Biochemist: How does a small protein grip a largely helical surface where oily side chains lie among charged ones? It has to cover the former without stranding the latter away from water. Our target is a bacterial type I restriction modification DNA specificity domain-containing protein.

Target sequence: MSRIDDLLAELAPSGVTHRQLGEVAEYSPSRVDAAILDSTTFVGVDSLLPNKAGRVPAAYSPNTDRLTSYKPGDILIGNIRPYLKKIWLADNSGGCSGDVLCLRIKSSFGGQVEPDFLFYLLSSDRFFHFDMKHAKGAKMPRGDKAAILTFEIPLPPLEVQREIVRILDQFTQLEAELKAALPI

Starting minibinder, 63 residues: KKKKDDDDDDEDDRRYRRLLRENDKFYGRYLNKDLLKLLAKRLGVDPKDMKKALKKIRKIVGL

Modelled complex:
Amino acid sequence: MSRIDDLLAELAPSGVTHRQLGEVAEYSPSRVDAAILDSTTFVGVDSLLPNKAGRVPAAYSPNTDRLTSYKPGDILIGNIRPYLKKIWLADNSGGCSGDVLCLRIKSSFGGQVEPDFLFYLLSSDRFFHFDMKHAKGAKMPRGDKAAILTFEIPLPPLEVQREIVRILDQFTQLEAELKAALPI
Amino acid sequence: KKKKDDDDDDEDDRRYRRLLRENDKFYGRYLNKDLLKLLAKRLGVDPKDMKKALKKIRKIVGL
Repeated sequence: MSRIDDLLAELAPSGVTHRQLGEVAEYSPSRVDAAILDSTTFVGVDSLLPNKAGRVPAAYSPNTDRLTSYKPGDILIGNIRPYLKKIWLADNSGGCSGDVLCLRIKSSFGGQVEPDFLFYLLSSDRFFHFDMKHAKGAKMPRGDKAAILTFEIPLPPLEVQREIVRILDQFTQLEAELKAALPI
Repeated sequence: KKKKDDDDDDEDDRRYRRLLRENDKFYGRYLNKDLLKLLAKRLGVDPKDMKKALKKIRKIVGL
């Protein structure tokens, strides 16, 4: 019996609850002046690497004066061509372009949802298939912000979320080590 | 040889879909016995229990 099965039996004997993403998270309502941003604090859609590979410093300056503000724990998702799977769990504060979605866990759910767990949920093929299913446009599809908030997510107990994150973090680290050892 | 933007977009879409399929094959190949054993060793658990945990995680998270 896995530790996850043990924790589920102890903490969620009636099963794992599900909620719509919009019940637990919201698009960042905060704004920031572009003037205080630099290449490490501005995130354009081109700053996000495809295939869940994180971000790089921005190569271009913002083209607007006020940007959506992000902070550590926010999840930034590229909203152009969702099949590129551009997603980043923010580890600093800054601003992002209008073509980047910034999802923030609601304060009322701060003790019920781990940001890293939500990051793994939204990094899933299930999420990006859902995002693409509702996307608009043929050549340059854009995610539908309202539909994204209807994505159903499992919310196991926090300790189960932490165990899942612990295992997936090690998987991710091992995967990165193997990729670095295998030239392509 | 340069192509107009529409042709480049279509080619990018086809390349991306191939990349997705190759990523799935890469993970499946490395999630097989070798990656499972390495992960189990790293976490200090029996490979049989690690396999069960990963199956449960995939069911919950959808990876």

Structural biologist: Every structure and outcome here is a computational prediction, and none comes from an assay. Each step mutates the best binder so far, the parent sequence.

Biochemist: How does isoleucine 57 to tryptophan compare with the start?

Structural biologist: Its predicted affinity falls far short. Ile57 nestles against the target's Ile4, Ile164, Ile167 and Leu168; with tryptophan, no reliable pose emerges. The indole is probably the wrong shape for that aliphatic cluster, and isoleucine stays.

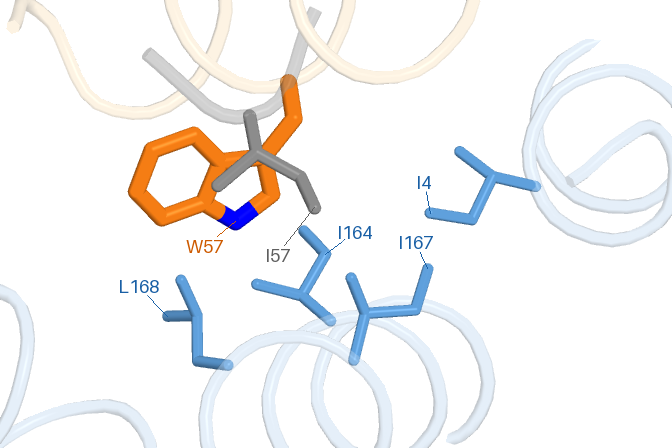
Isoleucine 57 to tryptophan, with the old side chain gray, the new one orange, and target Ile4, Ile164, Ile167 and Leu168 blue. Here and below, any dashes link polar atoms that lie close in one sampled model; the discussion ignores those that don't recur across predictions.

Biochemist: Do leucine 31 to arginine and leucine 39 to glutamine compromise recognition?

Structural biologist: No, predicted recognition is about the same, so the parent sequence stands. Neither residue at 31 holds a contact. Gln39 retains leucine's packing against target Gln170 and Phe171, adding Leu174 and a hydrogen bond to the Gln170 backbone. The pose shifts, however, and binder Leu35, Leu38 and Arg42 lose some packing, perhaps cancelling the gain.

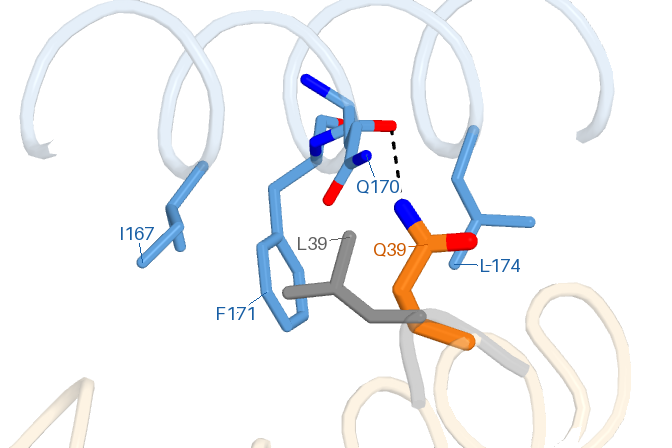
Leucine 39 to glutamine, with target Ile167, Gln170, Phe171 and Leu174.

Biochemist: Do aspartate 9 to asparagine and glycine 62 to histidine improve binding?

Structural biologist: No, they are predicted to be roughly neutral and are not kept. Position 9 loses a glancing contact with target Arg81. Gly62 grazes target Ser124, Asp125 and Arg126, while histidine only brushes Arg126, although binder Val61 gains packing against target Phe117.

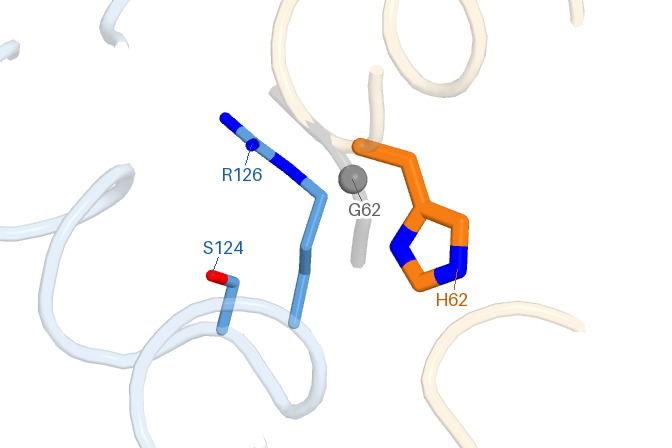
Glycine 62 to histidine, with target Ser124 and Arg126.

Biochemist: What does aspartate 6 to tyrosine do?

Structural biologist: Nothing notable; computed binding holds steady. Binder Lys56 picks up target Ile4, but neither residue at 6 engages the target consistently, so the ring seems to have little to offer. Aspartate remains.

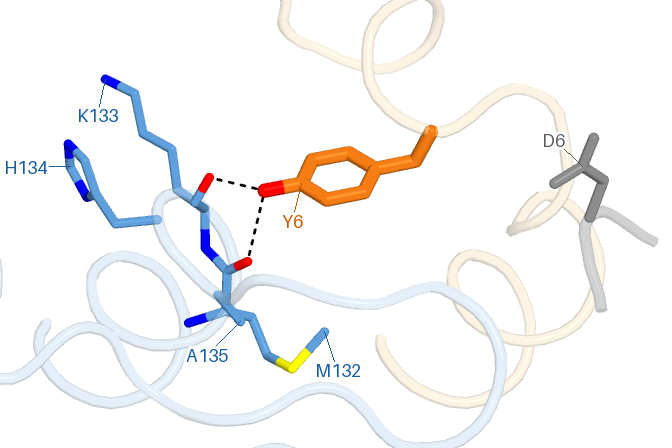
Aspartate 6 to tyrosine, with the old binder laid onto the new pose and target Met132, Lys133, His134 and Ala135 drawn.

Biochemist: How does isoleucine 60 to aspartate compare with the parent sequence?

Structural biologist: It falls far below it in predicted affinity and is discarded. Ile60 rests against target Pro154 and Ile164, whereas the aspartate variant cannot be placed with confidence. Burying a carboxylate against nonpolar groups probably costs its hydration with nothing in return.

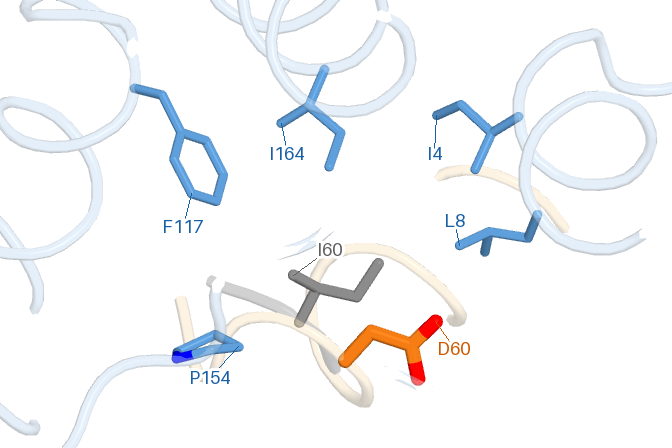
Isoleucine 60 to aspartate, with target Ile4, Leu8, Phe117, Pro154 and Ile164.

Biochemist: Does lysine 52 to arginine compromise recognition?

Structural biologist: No, predicted recognition improves, and this becomes the parent sequence. Lys52, in the third helix, has no stable partner, and arginine just grazes target Met1 and Asp5. Elsewhere, binder Phe26, Tyr30 and Lys56 gain packing against target Glu175, Leu178 and Ile4, respectively. The benefit may therefore be partly indirect.

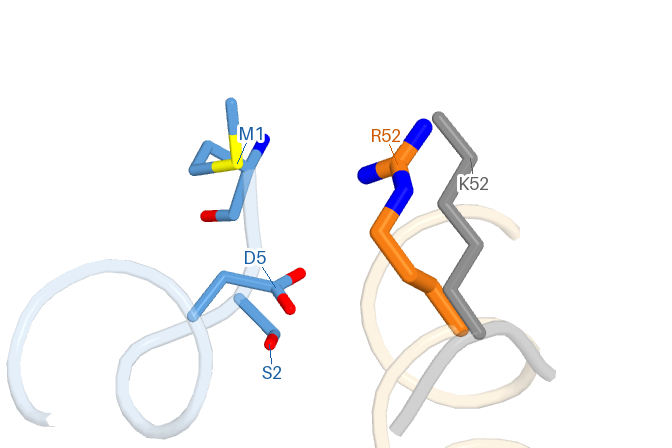
Lysine 52 to arginine, with target Met1, Ser2 and Asp5.

Biochemist: Does aspartate 9 to threonine improve binding?

Structural biologist: No, the prediction is roughly neutral, so aspartate stays. In this parent sequence, Asp9 forms a salt bridge with target Arg81, which threonine gives up. The pose shifts, and binder Phe26, Tyr27 and Tyr30 lose contacts too. Apparently these first-helix interactions are dispensable.

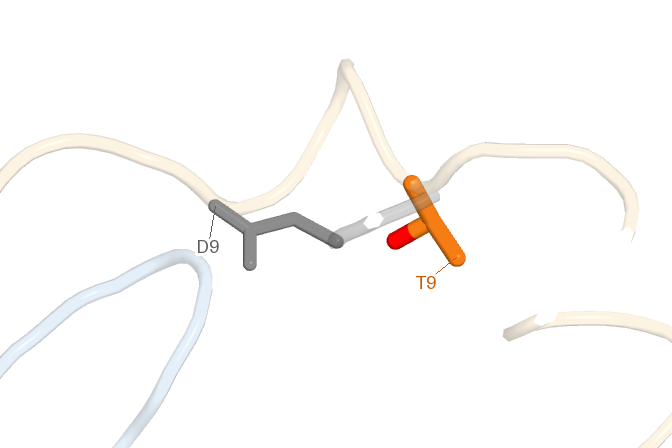
Aspartate 9 to threonine, with the old binder laid onto the new pose and no target residue close enough to draw.

Biochemist: What does aspartate 9 to glutamate do?

Structural biologist: Predicted binding hardly moves, and the mutation is not kept. The longer acid preserves the bridge to target Arg81 and adds packing against it, while binder Phe26 and Leu63 lose some packing. With or without that bridge, the outcome is similar.

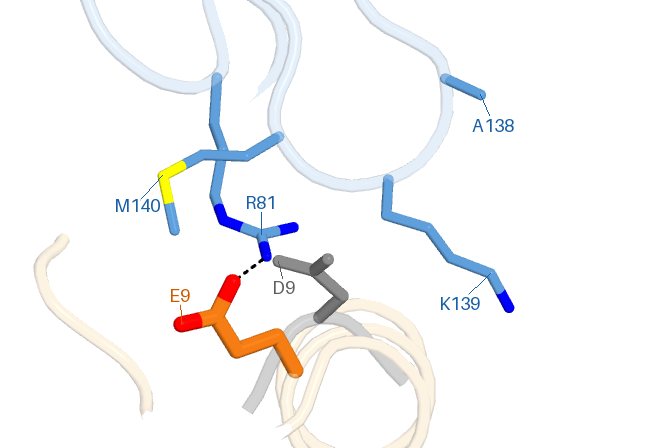
Aspartate 9 to glutamate, with target Arg81, Ala138, Lys139 and Met140.

Biochemist: How does lysine 2 to arginine with methionine 50 to phenylalanine compare?

Structural biologist: Predicted affinity falls far short, and both are dropped. Position 2 has no lasting contact either way. Phe50 presses against target Ile167, which methionine only skims, but the pose shifts. Binder Leu43 loses that same Ile167, and binder Phe26 and Tyr27 lose target Glu175. The rigid ring may crowd its neighbours, though this step doesn't isolate it.

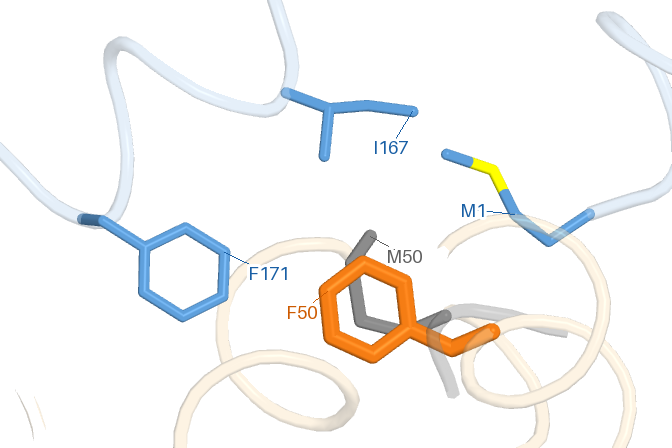
Methionine 50 to phenylalanine, with target Met1, Ile167 and Phe171.

Biochemist: Do phenylalanine 26 to leucine and arginine 42 to isoleucine compromise recognition?

Structural biologist: Yes, severely in the prediction, so neither is kept. Phe26 lies against target Glu175 and Lys179, while Arg42 meets target Gln170 and forms a salt bridge with Glu177. The variant has no dependable pose. Isoleucine cannot replace that charge pairing, but either mutation could be responsible.

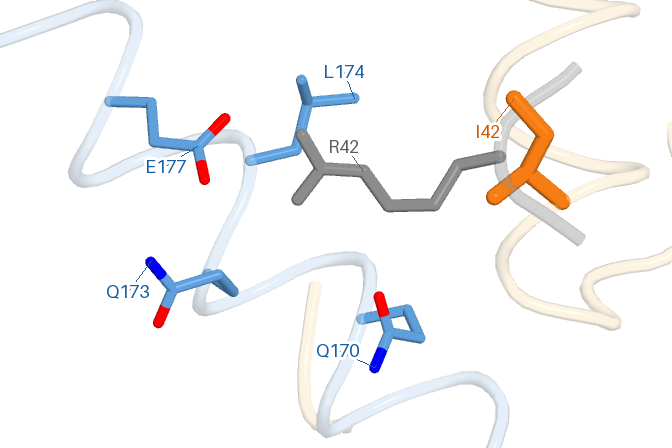
Arginine 42 to isoleucine, with the variant laid onto the earlier pose and target Gln170, Gln173, Leu174 and Glu177 drawn.

Biochemist: Do aspartate 12 to glutamate and leucine 35 to tyrosine improve binding?

Structural biologist: No, modelled binding is about level, and the parent sequence stands. Position 12 loses a faint touch on target Arg81. Tyr35 keeps leucine's contacts with target Phe171 and Leu174, adding Leu178 and a hydrogen bond to the Phe171 backbone. Losses at binder Phe26, Tyr27 and Tyr30 in the shifted pose may offset that.

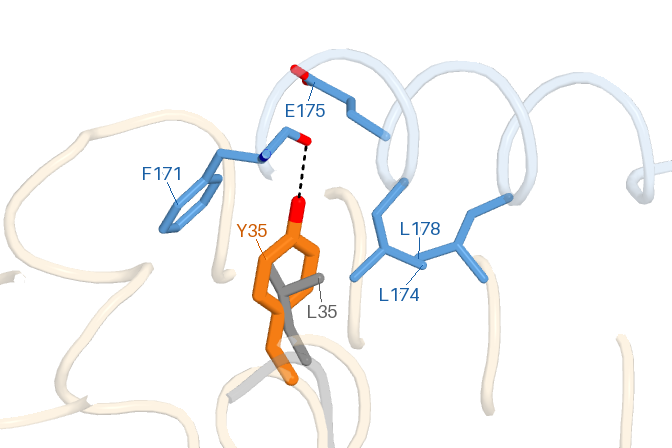
Leucine 35 to tyrosine, with target Phe171, Leu174, Glu175 and Leu178.

Biochemist: What do aspartate 49 to lysine and alanine 53 to tyrosine do?

Structural biologist: They greatly weaken predicted binding and are discarded. Lys49 loses aspartate's hydrogen bond to the target's Met1 backbone. Tyr53 leans on target Ser2, Ile4 and Ile167, which alanine scarcely reaches, and hydrogen-bonds to Glu163. Yet the pose shifts and first-helix contacts rearrange. The lost bond or the added bulk could be to blame.

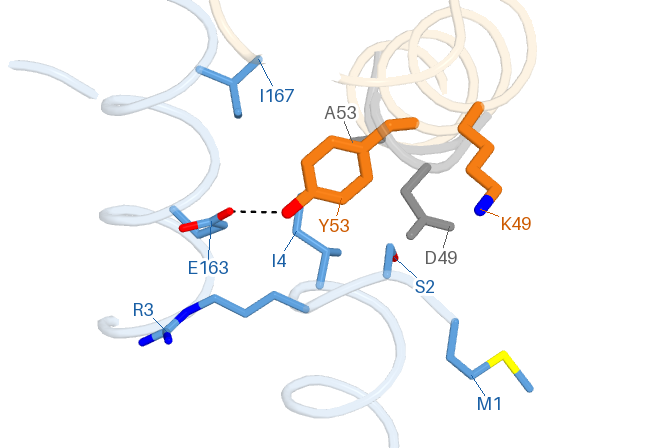
Alanine 53 to tyrosine and aspartate 49 to lysine, with target Met1, Ser2, Arg3, Ile4, Glu163 and Ile167.

Biochemist: How does tyrosine 30 to leucine with glycine 62 to leucine compare?

Structural biologist: It closely matches the parent sequence in predicted affinity and is not adopted. As the pose shifts, position 30 trades target Leu178 and Leu182 for Leu168 and Phe171, one hydrophobic patch for another. Leu62 makes a backbone hydrogen bond to target Arg126, which glycine only grazes, but binder Leu63 loses target Ser124.

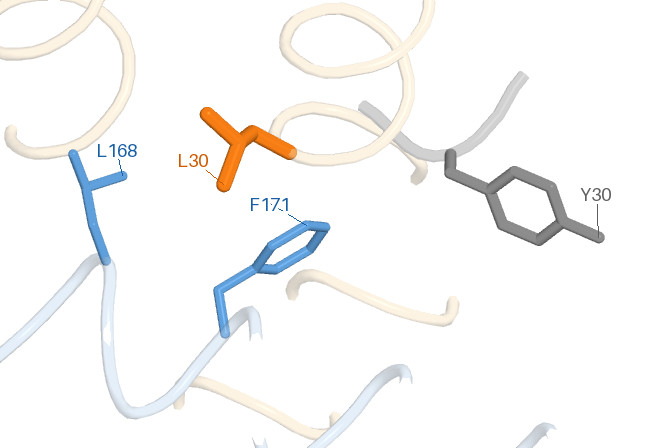
Tyrosine 30 to leucine, with the old binder laid onto the new pose and target Leu168 and Phe171 drawn.

Biochemist: Do leucine 43 to methionine and leucine 54 to methionine compromise recognition?

Structural biologist: No, predicted recognition improves, and both enter the parent sequence. Met43, in the second helix, keeps target Ile167 and Gln170 and adds Arg166. Position 54 goes from brushing target Ile167 to packing against Phe171, which binder Tyr30 also reaches in the shifted pose. Longer, flexible chains may follow this target helix better, though neither mutation can take sole credit.

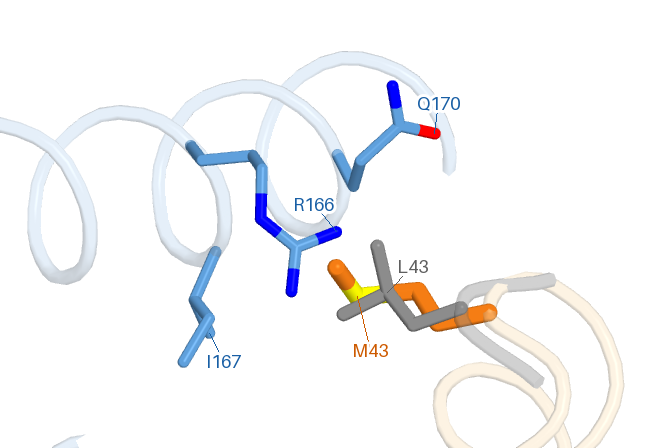
Leucine 43 to methionine, with target Arg166, Ile167 and Gln170.

Biochemist: Do leucine 39 to alanine and isoleucine 60 to tyrosine improve binding?

Structural biologist: No, they make predicted binding worse and are dropped. Ala39 keeps target Phe171 but loses Gln170. Tyr60 keeps target Pro154 and exchanges Ile164 for Leu8 and Val16. The pose shifts, and binder Arg42 loses hydrogen bonds to target Gln170 and Gln173. Trimming one side chain or enlarging the other could unsettle the fit.

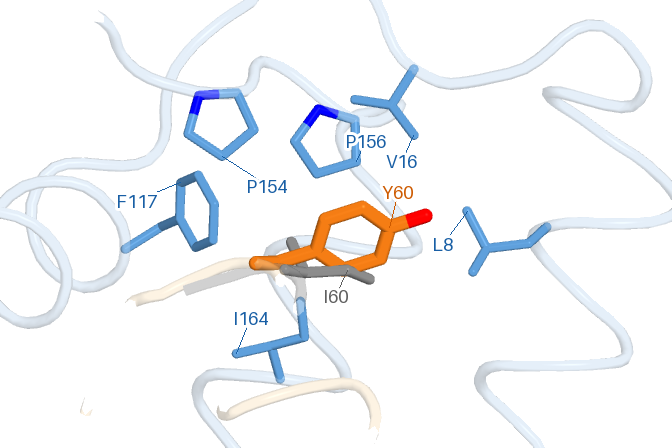
Isoleucine 60 to tyrosine, with target Leu8, Val16, Phe117, Pro154, Pro156 and Ile164.

Biochemist: What do methionine 50 to phenylalanine and alanine 53 to tryptophan do?

Structural biologist: They sharply weaken computed binding, so the parent sequence stands. The original residues touch the target only lightly. Phe50 now meets target Ile167 and Phe171, and Trp53 meets target Met1 and Ser2, but the binder shifts and its Arg42 again loses those hydrogen bonds. The rings may act as wedges, making local contacts at the expense of others.

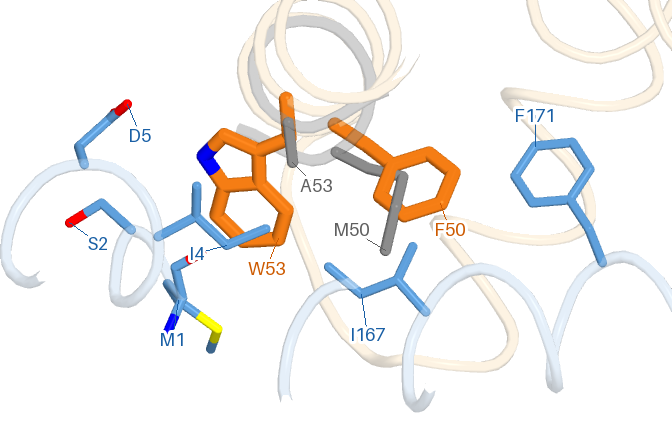
Alanine 53 to tryptophan and methionine 50 to phenylalanine, with target Met1, Ser2, Ile4, Asp5, Ile167 and Phe171.

Biochemist: How does tyrosine 16 to alanine with isoleucine 60 to methionine compare?

Structural biologist: It outperforms the parent sequence in predicted affinity and replaces it. Tyr16 has no persistent contact at this stage, whereas alanine sits against target Tyr83. Met60 keeps target Pro154 and trades Ile164 for Pro156. The backbones of binder Lys59, Met60 and Gly62 also gain hydrogen bonds to target Arg126. Methionine's flexibility may let the helix end settle, but Ala16 could contribute too.

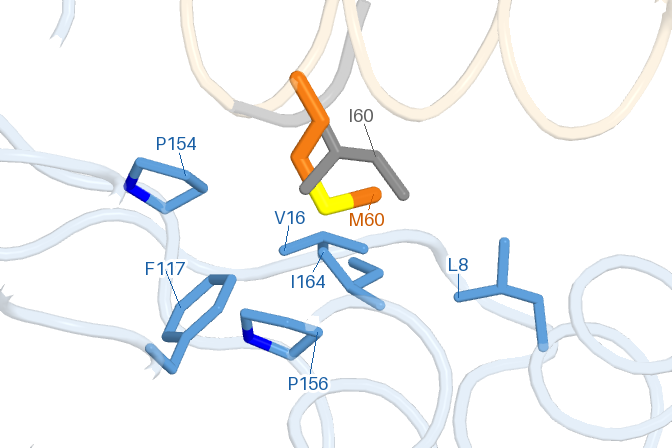
Isoleucine 60 to methionine, with target Leu8, Val16, Phe117, Pro154, Pro156 and Ile164.

Biochemist: Does isoleucine 57 to methionine compromise recognition?

Structural biologist: Yes, predicted recognition suffers greatly, so isoleucine stays. Methionine retains target Ile164 and Leu168 but loses Ile4 and Ile167. Binder Tyr30 and Met54 also lose target Phe171. Taken with the tryptophan result, this suggests that being hydrophobic is insufficient here and that isoleucine's compact, branched shape matters.

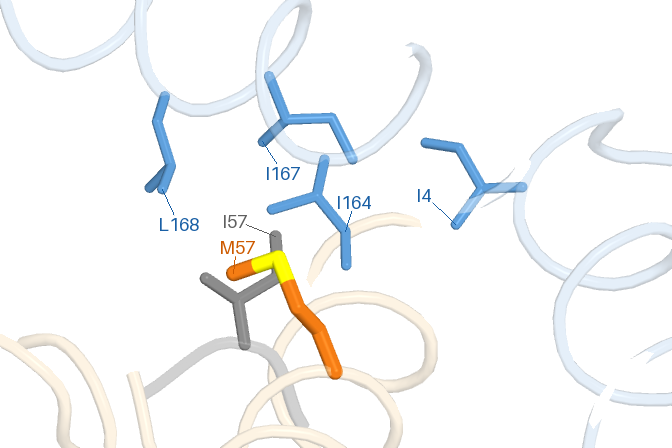
Isoleucine 57 to methionine, with target Ile4, Ile164, Ile167 and Leu168.

Biochemist: Which design comes out best overall?

Structural biologist: The one carrying Ala16, Met43, Arg52, Met54 and Met60. Its predicted binding is far better than the start's, and its interface is modelled with confidence.

Final sequence: KKKKDDDDDDEDDRRARRLLRENDKFYGRYLNKDLLKLLAKRMGVDPKDMKRAMKKIRKMVGL

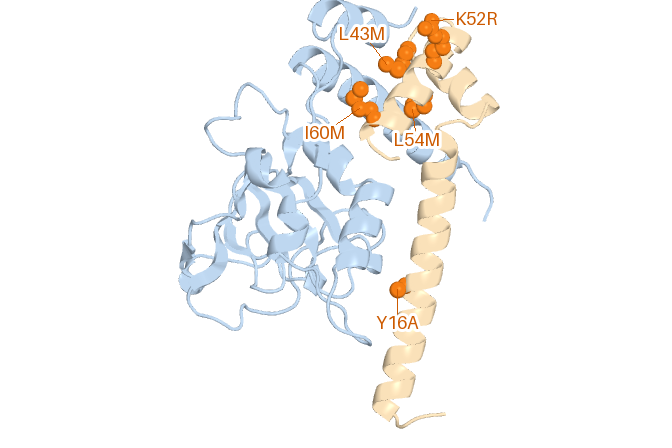
The whole final complex, with the target pale blue, the binder pale orange and side chains that differ from the start as orange spheres.

Biochemist: So what does this target want from a binder?

Structural biologist: The predictions favor closely fitted nonpolar side chains on the binder's second and third helices. Isoleucine at 57 suits the target's Ile4, Ile164, Ile167 and Leu168 cluster, with binder Val61 against target Tyr120 and Leu121. Binder leucines 35, 38 and 39 cover the surface around target Phe171 and Leu174. Flexible methionines are favored at 43 and 54 as a pair, and at 60 together with alanine at 16.

Around that core, the favored design has arginine at 52, Arg42 paired with target Glu177, Lys56 paired with target Asp5, and Asp49 bonded to the target's Met1 backbone. The binder's C-terminal backbone engages target Arg126.

The predictions argue against tryptophan or methionine at 57 and aspartate at 60. From paired mutations, and so less certainly, they also disfavor aromatic rings at 50, 53 and 60, and replacing Phe26 and Arg42 together. The changes tried at binder positions 6, 9 and 12 make little difference, and extra contacts alone do not guarantee better predicted binding.